# A nanobody against a histidine phosphatase, swap by swap

The starting design is a nanobody modelled against a histidine phosphatase family protein from Actinomycetota.

Target sequence: MTLYLVRHGSAGARDDSDPHDDDRPLDPIGHQQAERIRDWLVHESPVVVRSSPYRRCVQTVDPLAAALGLDVVVDERLAEGTPIEESWALVEELVTTTAVLCSHGDVIPELVSRAQRRGMVVPGKSGCSKGSVWALRHWDDRTFATGLYTPVRV

Starting nanobody: QVQLVESGGGLAKPGGSLRLSCVATGTISRIYDAGWYRQAPGKDRELVAEIEGNGDTDYADSVKGRFTISRDDAKNAVYLQMSDLKSEDTAVYYCNIDAKVPGSPSKDGDDYWGQGTRVTVSS

The predicted pose of the binder on its target:
Amino acid sequence: MTLYLVRHGSAGARDDSDPHDDDRPLDPIGHQQAERIRDWLVHESPVVVRSSPYRRCVQTVDPLAAALGLDVVVDERLAEGTPIEESWALVEELVTTTAVLCSHGDVIPELVSRAQRRGMVVPGKSGCSKGSVWALRHWDDRTFATGLYTPVRV
Amino acid sequence: QVQLVESGGGLAKPGGSLRLSCVATGTISRIYDAGWYRQAPGKDRELVAEIEGNGDTDYADSVKGRFTISRDDAKNAVYLQMSDLKSEDTAVYYCNIDAKVPGSPSKDGDDYWGQGTRVTVSS
Repeated sequence: MTLYLVRHGSAGARDDSDPHDDDRPLDPIGHQQAERIRDWLVHESPVVVRSSPYRRCVQTVDPLAAALGLDVVVDERLAEGTPIEESWALVEELVTTTAVLCSHGDVIPELVSRAQRRGMVVPGKSGCSKGSVWALRHWDDRTFATGLYTPVRV
Repeated sequence: QVQLVESGGGLAKPGGSLRLSCVATGTISRIYDAGWYRQAPGKDRELVAEIEGNGDTDYADSVKGRFTISRDDAKNAVYLQMSDLKSEDTAVYYCNIDAKVPGSPSKDGDDYWGQGTRVTVSS
């Protein structure tokens, strides 16, 4: 069972004057990243696809969910600014499944950091690029045994 | 408020070298990715080189072996060392940084772009 943590793809520049940043869509590079994520993760056979309510997050995993015949389930515990305890509780709910969670650059590093402090080994490199994927494997009641980071470049 | 300032562009002869610099003004708490893009007249903007926070790099095929991207997070700077320049490298070069800035309403991080620096390679 593998938990995949996906940071939303490229979405252009933030407009600080726009009160609806949650509606900002993927740009063309972000859409290409979403297609590559689909092409990769469809072969991992996830049974759950969840996303932050932010449009750019939903769009990042929409192609994957469509290819699997699944709905993207919006979960506020993946939203920008969510306290670690809420997002970690979601992780704990899904450790017995192969699942994909799409979220943000503040949420994903906190989840990975907690897993590492509890003993998760990262044999490769770390990061949090837009469109990147963390694969967390082998839950042991407290944490995952290993985490593998893969950037998705187009 | 963060702004990216590119420098180091100019005129070069074929086979020559230039070093582009991109320095962010203001305070940055974290840089996720940084890159250089270029746009020749009448063409679309294209990725030249990208460097991740972990040091991983990626290059366009047309520049592999000739260009080297680097970053210095202590200086909030990104560099492109260009060697063995060709006329095909003539373009405006843009710096891009995906970064988290203190006091920004975005906790996720944002893309910042420079205004561009011109590189001209001609005899």

Numbering runs sequentially along each chain and follows no antibody scheme. The binder's CDR3 places D108 in a pocket lined by target R7, H8, R56 and H104, while nearby acidic side chains reach target R24 and K130. CDR1 touches target C128 and S129, and CDR2 lies against target K125, Y149 and R153.

All structures and outcomes here come from prediction, and none was measured in an assay. Each trial alters the working design, meaning the best so far, and is compared with it.

## The pocket and its flanking loops

Trial 1 is D56N + D108E. Binder D56 rests against target K125, while D108 forms salt bridges with target R7 and R56 and hydrogen bonds with H8 and H104. The pair ranks better and becomes the working design. E108 keeps those partners and also lies against target G105, and N56 adds a hydrogen bond to the backbone of target S126. Longer reach or the new amide donor could help, but this trial cannot separate them.

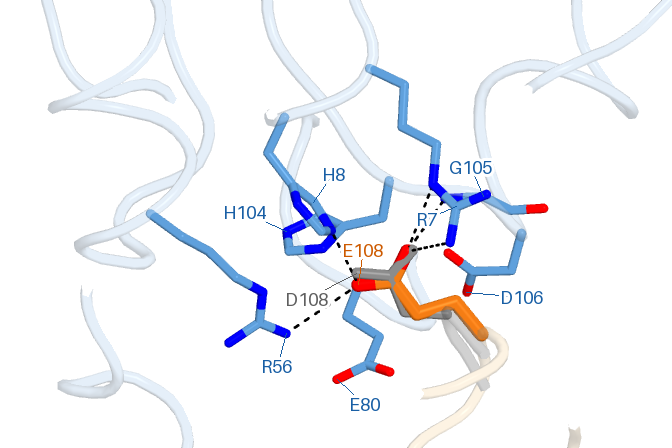
D108E among target R7, H8, R56 and H104, with the old side chain gray, the new one orange and target residues blue. Dashes in these pictures mark polar contacts in a single prediction; the description keeps to bonds found in a majority of the models.

Trial 2, D33E, lengthens a CDR1 residue that touches target S129. Predicted binding is weaker, and D33 stays. The variant cannot be placed reliably, so its contacts offer no explanation.

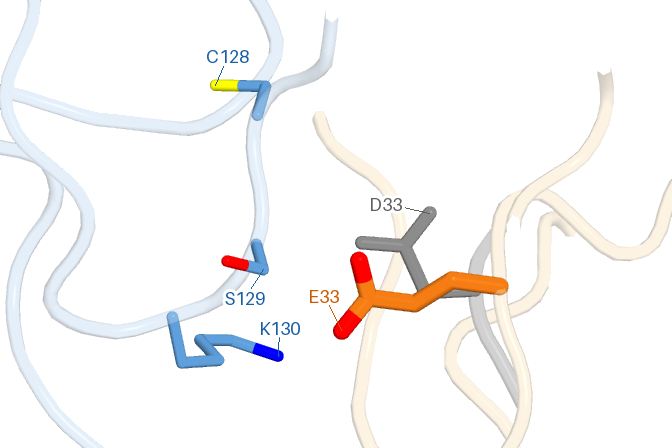
D33E beside target C128, S129 and K130.

In trial 3, T57I changes a CDR2 residue whose backbone hydrogen-bonds to target K125. The modelled interaction gets stronger, and the swap is kept. I57 only grazes K125, but binder L47 gains a backbone hydrogen bond with target V154, and binder D111 meets target G12. The benefit may be indirect, through a shift in how the nanobody sits.

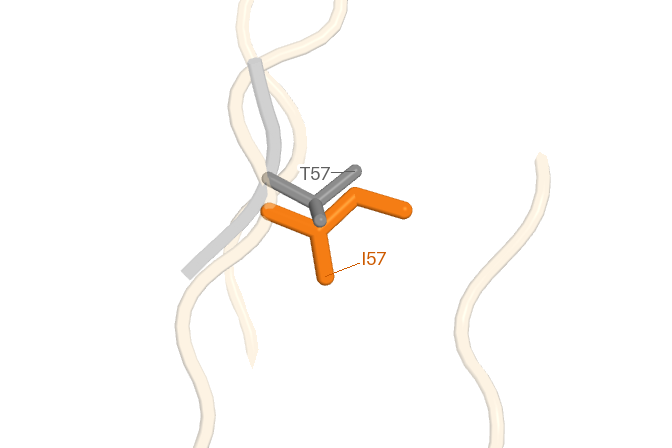
T57I, with no target residue close enough to draw.

Trial 4, E52G, removes a CDR2 side chain that forms a salt bridge with target R153. It ranks far worse and is dropped. No dependable pose emerges, though losing the charge pair is a plausible cause.

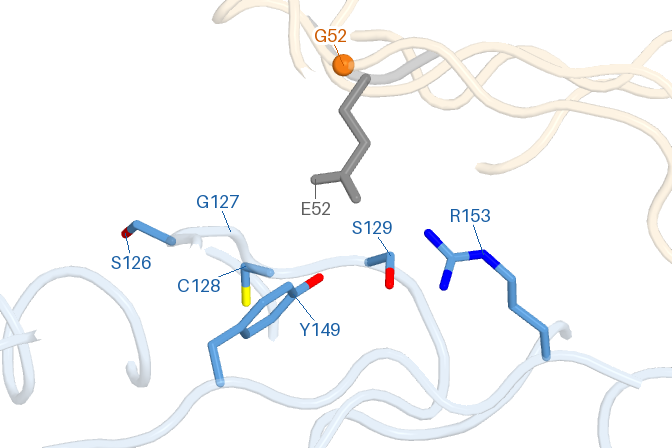
E52G near target S129, Y149 and R153.

Trial 5 is D98E, at a CDR3 residue paired with target R7 and K130. It is predicted to strengthen binding greatly and joins the working design. E98 has the same partners, while binder D110 gains a hydrogen bond to the backbone of target R14. The extra methylene may let the acid reach those charges with less strain on the loop.

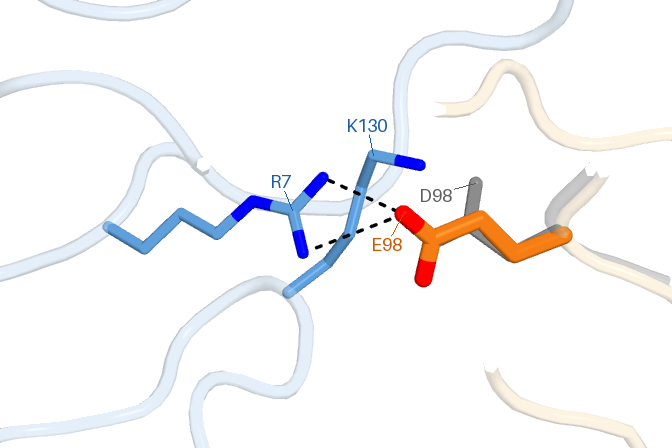
D98E with target R7 and K130.

Trial 6 combines N54S + E108H. Binder N54 bonds to the backbone of target S126, and E108 occupies the pocket. Predicted binding is much weaker, so neither swap is kept. S54 preserves the backbone bond, whereas H108 touches target G105 but loses the links to R7, R56, H8 and H104. Taking an acid out of this basic pocket is the likelier cause, although it is not tested alone.

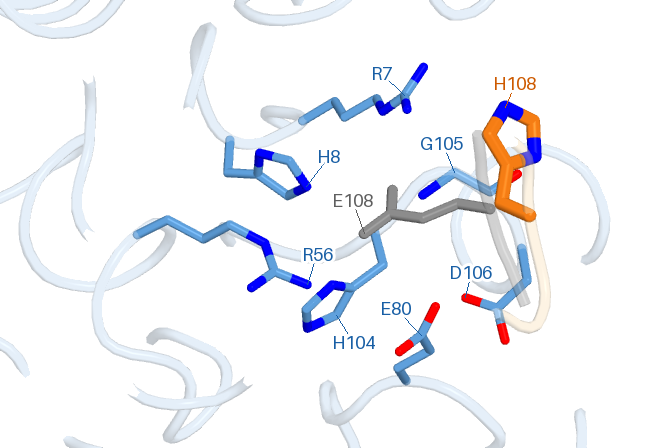
E108H among target R7, H8, R56 and H104.

## The CDR3 rim and the CDR2 edge

Trial 7 is D110P. Binder D110 touches target A13, bonds to the backbone of R14 and forms a salt bridge with R24. The variant ranks far worse and is set aside. P110 merely rests against R14, and binder D111 loses its hydrogen bonds to target S10 and G12. The missing carboxylate probably matters, and proline may also distort the loop.

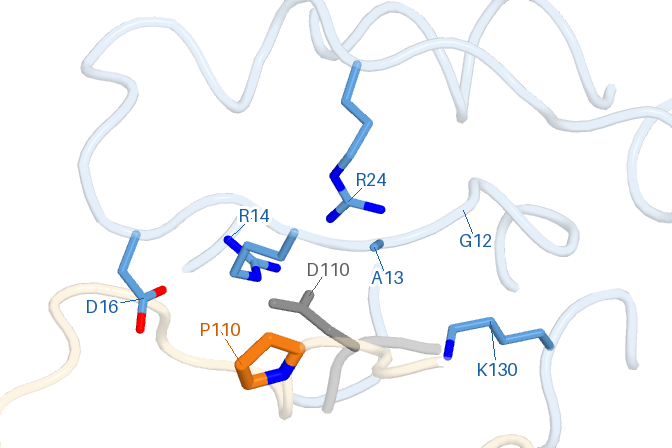
D110P beside target A13, R14 and R24.

Trial 8, N56D, restores the original residue where binder N56 touches target K125 and bonds to the S126 backbone. This is predicted to diminish binding, so N56 remains. D56 gains a salt bridge with K125 but loses the backbone bond. The reversal supports asparagine in its own right, perhaps because its amide can donate a hydrogen bond and a carboxylate cannot.

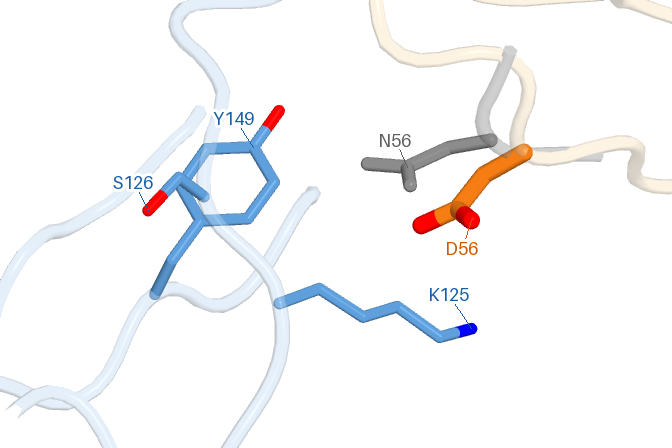
N56D near target K125, S126 and Y149.

Trial 9 makes Y112L, at a CDR3 tyrosine lying against target A13. The modelled interaction gets much weaker, and tyrosine stays. L112 finds no lasting contact, and binder D110 loses its hold on target A13 and R14. The broad aromatic ring may help position this stretch of loop.

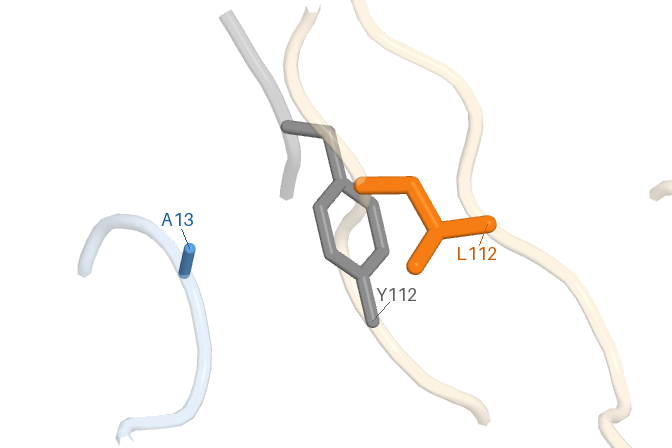
Y112L beside target A13.

Trial 10 is D111N. Binder D111 hydrogen-bonds to target S10, shares a backbone bond with G12 and forms a salt bridge with K130. The swap ranks far worse and is discarded. N111 hydrogen-bonds to target S10, K130 and the A11 backbone, but the salt bridge and G12 bond are gone. Since the side chains are similar in size, charge is probably the important difference.

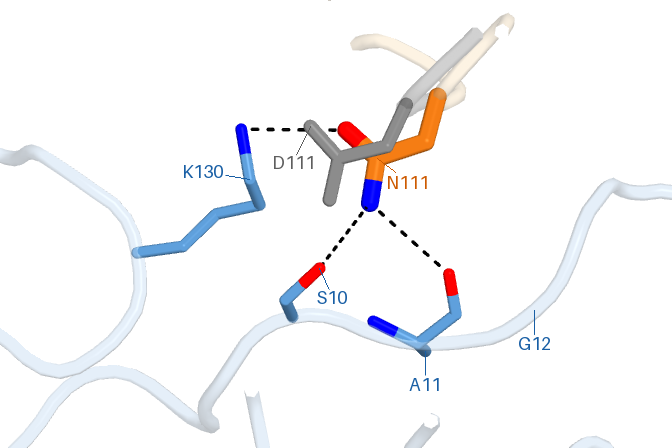
D111N with target S10, A11, G12 and K130.

Trial 11 tries G109D + D111L. The backbone of binder G109 bonds to target K130, which is also D111's charged partner. The pair is predicted to weaken binding sharply and is dropped. Its placement is uncertain, so neither the lost glycine flexibility nor the lost acid at 111 can be singled out.

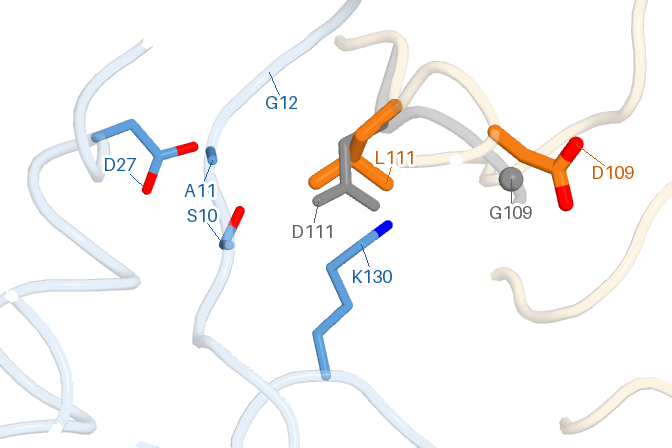
G109D + D111L laid onto the earlier design's pose, near target S10, G12, D27 and K130.

In trial 12, S106K replaces a serine that hydrogen-bonds to target R14. Predicted binding is far weaker, and S106 is retained. Lysine touches R14 without that bond, and binder P105 loses contact with the same arginine. A long, positive side chain likely suits this spot poorly.

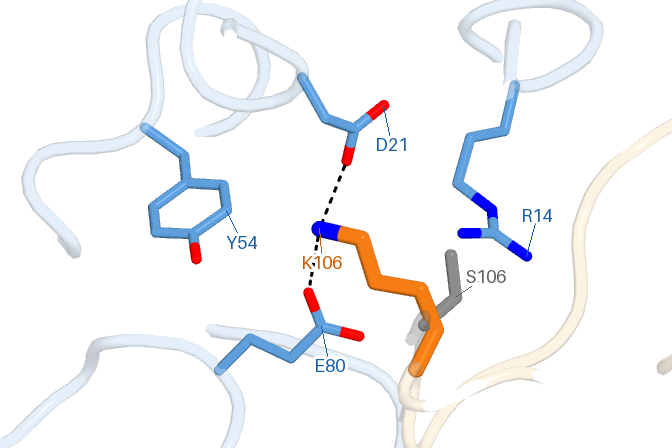
S106K near target R14, D21, Y54 and E80.

Trial 13 is E52V, where the binder's glutamate now bonds to target Y149 as well as pairing with R153. It ranks far worse and is not carried forward. V52 loses these partners and only brushes target S129. Together with the glycine result, this suggests the position needs both reach and negative charge.

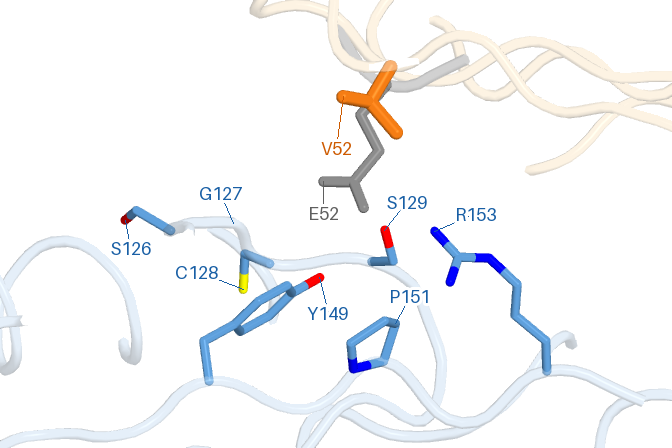
E52V near target S129, Y149 and R153.

Trial 14, D110N, puts an amide at the position contacting target A13, R14 and R24. The modelled interaction gets far weaker, so D110 stays. N110 touches R14 and bonds to target D16, but the R24 salt bridge disappears, and binder D111 again loses its bonds to target S10 and G12. Asparagine and proline both lack the charge, which points to the acid as an anchor for the loop.

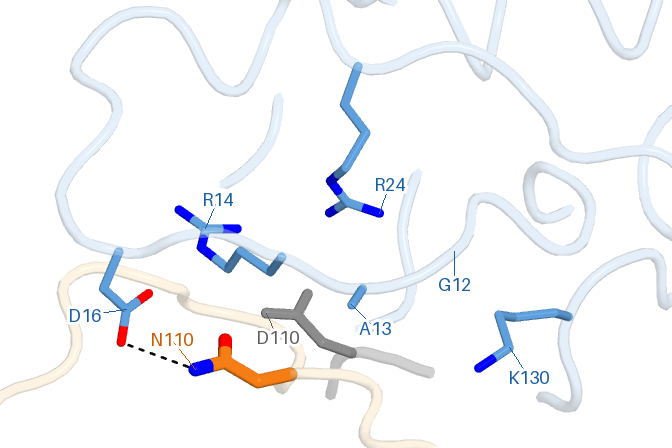
D110N beside target R14, D16 and R24.

## CDR1 beside target S129

Trial 15 repeats D33E on the current working design, where D33 touches target S129. It again ranks worse and is left out. E33 still meets S129, while binder D110 trades its contacts with target A13 and the R14 backbone for an R14 salt bridge. The longer side chain may nudge CDR3, but the local contacts do not explain the result.

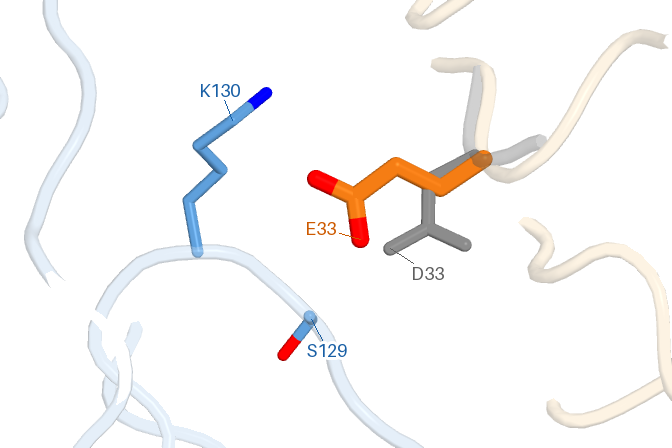
D33E with target S129 and K130.

Trial 16, A34M, enlarges the neighbouring residue, which has no consistent contact with the target. It is predicted to boost binding and enters the working design. M34 makes no lasting contact either, although binder D111 no longer sits close to the like-charged target D27. Methionine might improve packing inside the nanobody, but the contacts leave the cause open.

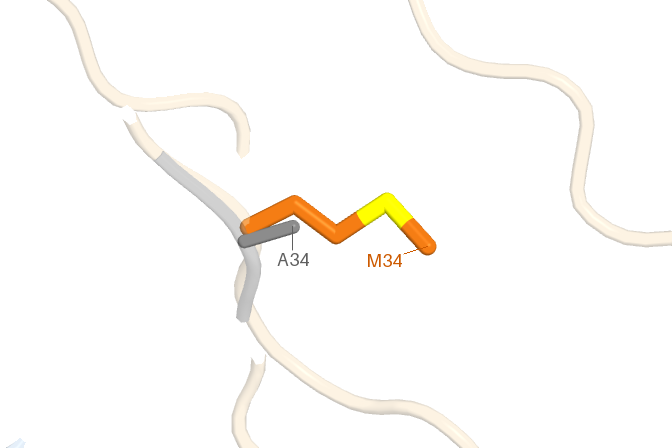
A34M, with no target residue near enough to show.

## Around target R14, K130 and R153

Trial 17 is S106Q + D110W. Both original residues hydrogen-bond to target R14, and D110 also pairs with target R24. Predicted binding is much weaker, and the working design is unchanged. Q106 makes only glancing contacts, while W110 lies against target R14, D21 and R24 with no salt bridge. Bulk seems a poor substitute for the polar bonds, though each swap's share is unknown.

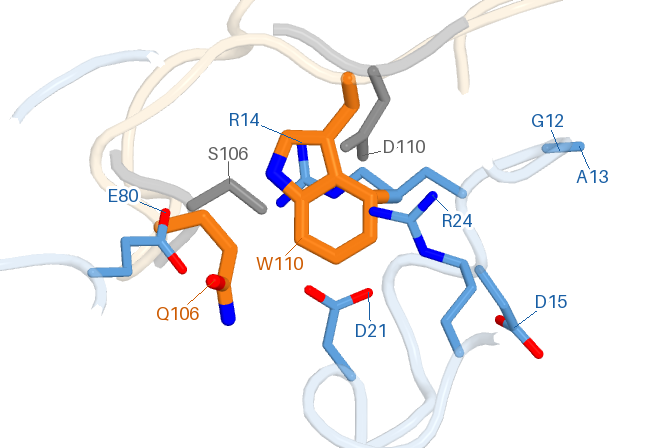
S106Q + D110W near target R14, D21, R24 and E80.

Trial 18 pairs D58F + D111E. Binder D58 forms a salt bridge with target R153, and D111 engages target S10, G12 and K130. The variant ranks far worse and is dropped. F58 touches R153 without a charge pair. E111 still meets G12, but loses S10 and K130 and sits near acidic target D27. Either swap could account for the decline.

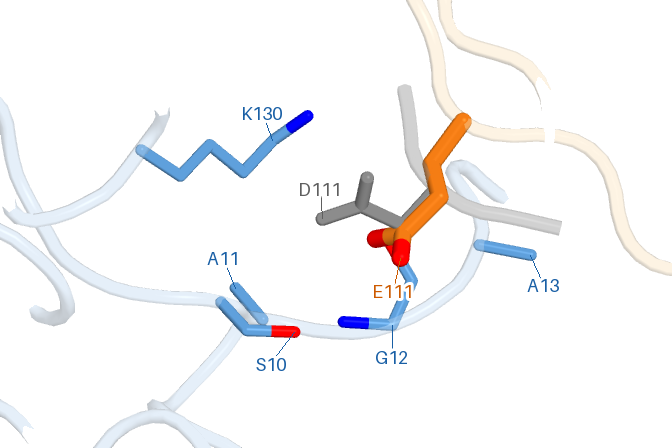
D111E beside target S10, G12 and K130.

## What the target wants from a binder

The overall best is the design from trial 16, carrying A34M + D56N + T57I + D98E + D108E. It ranks far better than the start, and its interface is predicted with confidence.

Final nanobody: QVQLVESGGGLAKPGGSLRLSCVATGTISRIYDMGWYRQAPGKDRELVAEIEGNGNIDYADSVKGRFTISRDDAKNAVYLQMSDLKSEDTAVYYCNIEAKVPGSPSKEGDDYWGQGTRVTVSS

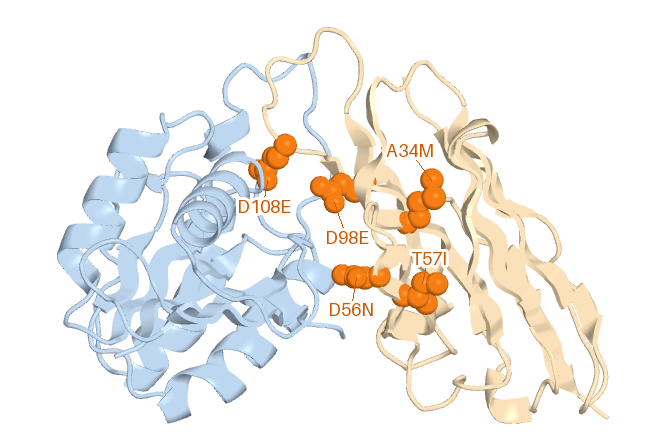
The whole final complex, with the target pale blue, the binder pale orange and side chains that differ from the start as orange spheres.

The predictions favor acids of suitable length facing the target's basic residues. In CDR3, that means glutamate at 98 for target R7 and K130, and an acid at 108 for the R7, H8, R56 and H104 pocket. Glutamate fills that role here, though its advantage over aspartate is never isolated. Aspartates at 110 and 111 serve target R24 and K130 while holding the target loop from S10 to R14, supported by the binder's small, polar S106 and aromatic Y112.

In CDR2, the predictions favor E52 facing target Y149 and R153, with D58 retained beside it, and a neutral amide at 56 for the backbone of target S126. The binder's hydrophobic I57 and M34 appear to help indirectly.

The models argue against removing the acids at binder positions 52, 110 and 111, and probably 108, and against lengthening D33, putting lysine at 106 or replacing the ring at 112 with leucine. Extra negative charge is not automatically useful, as position 56 shows: the favored acids reach their partners while leaving the surrounding backbone hydrogen bonds intact.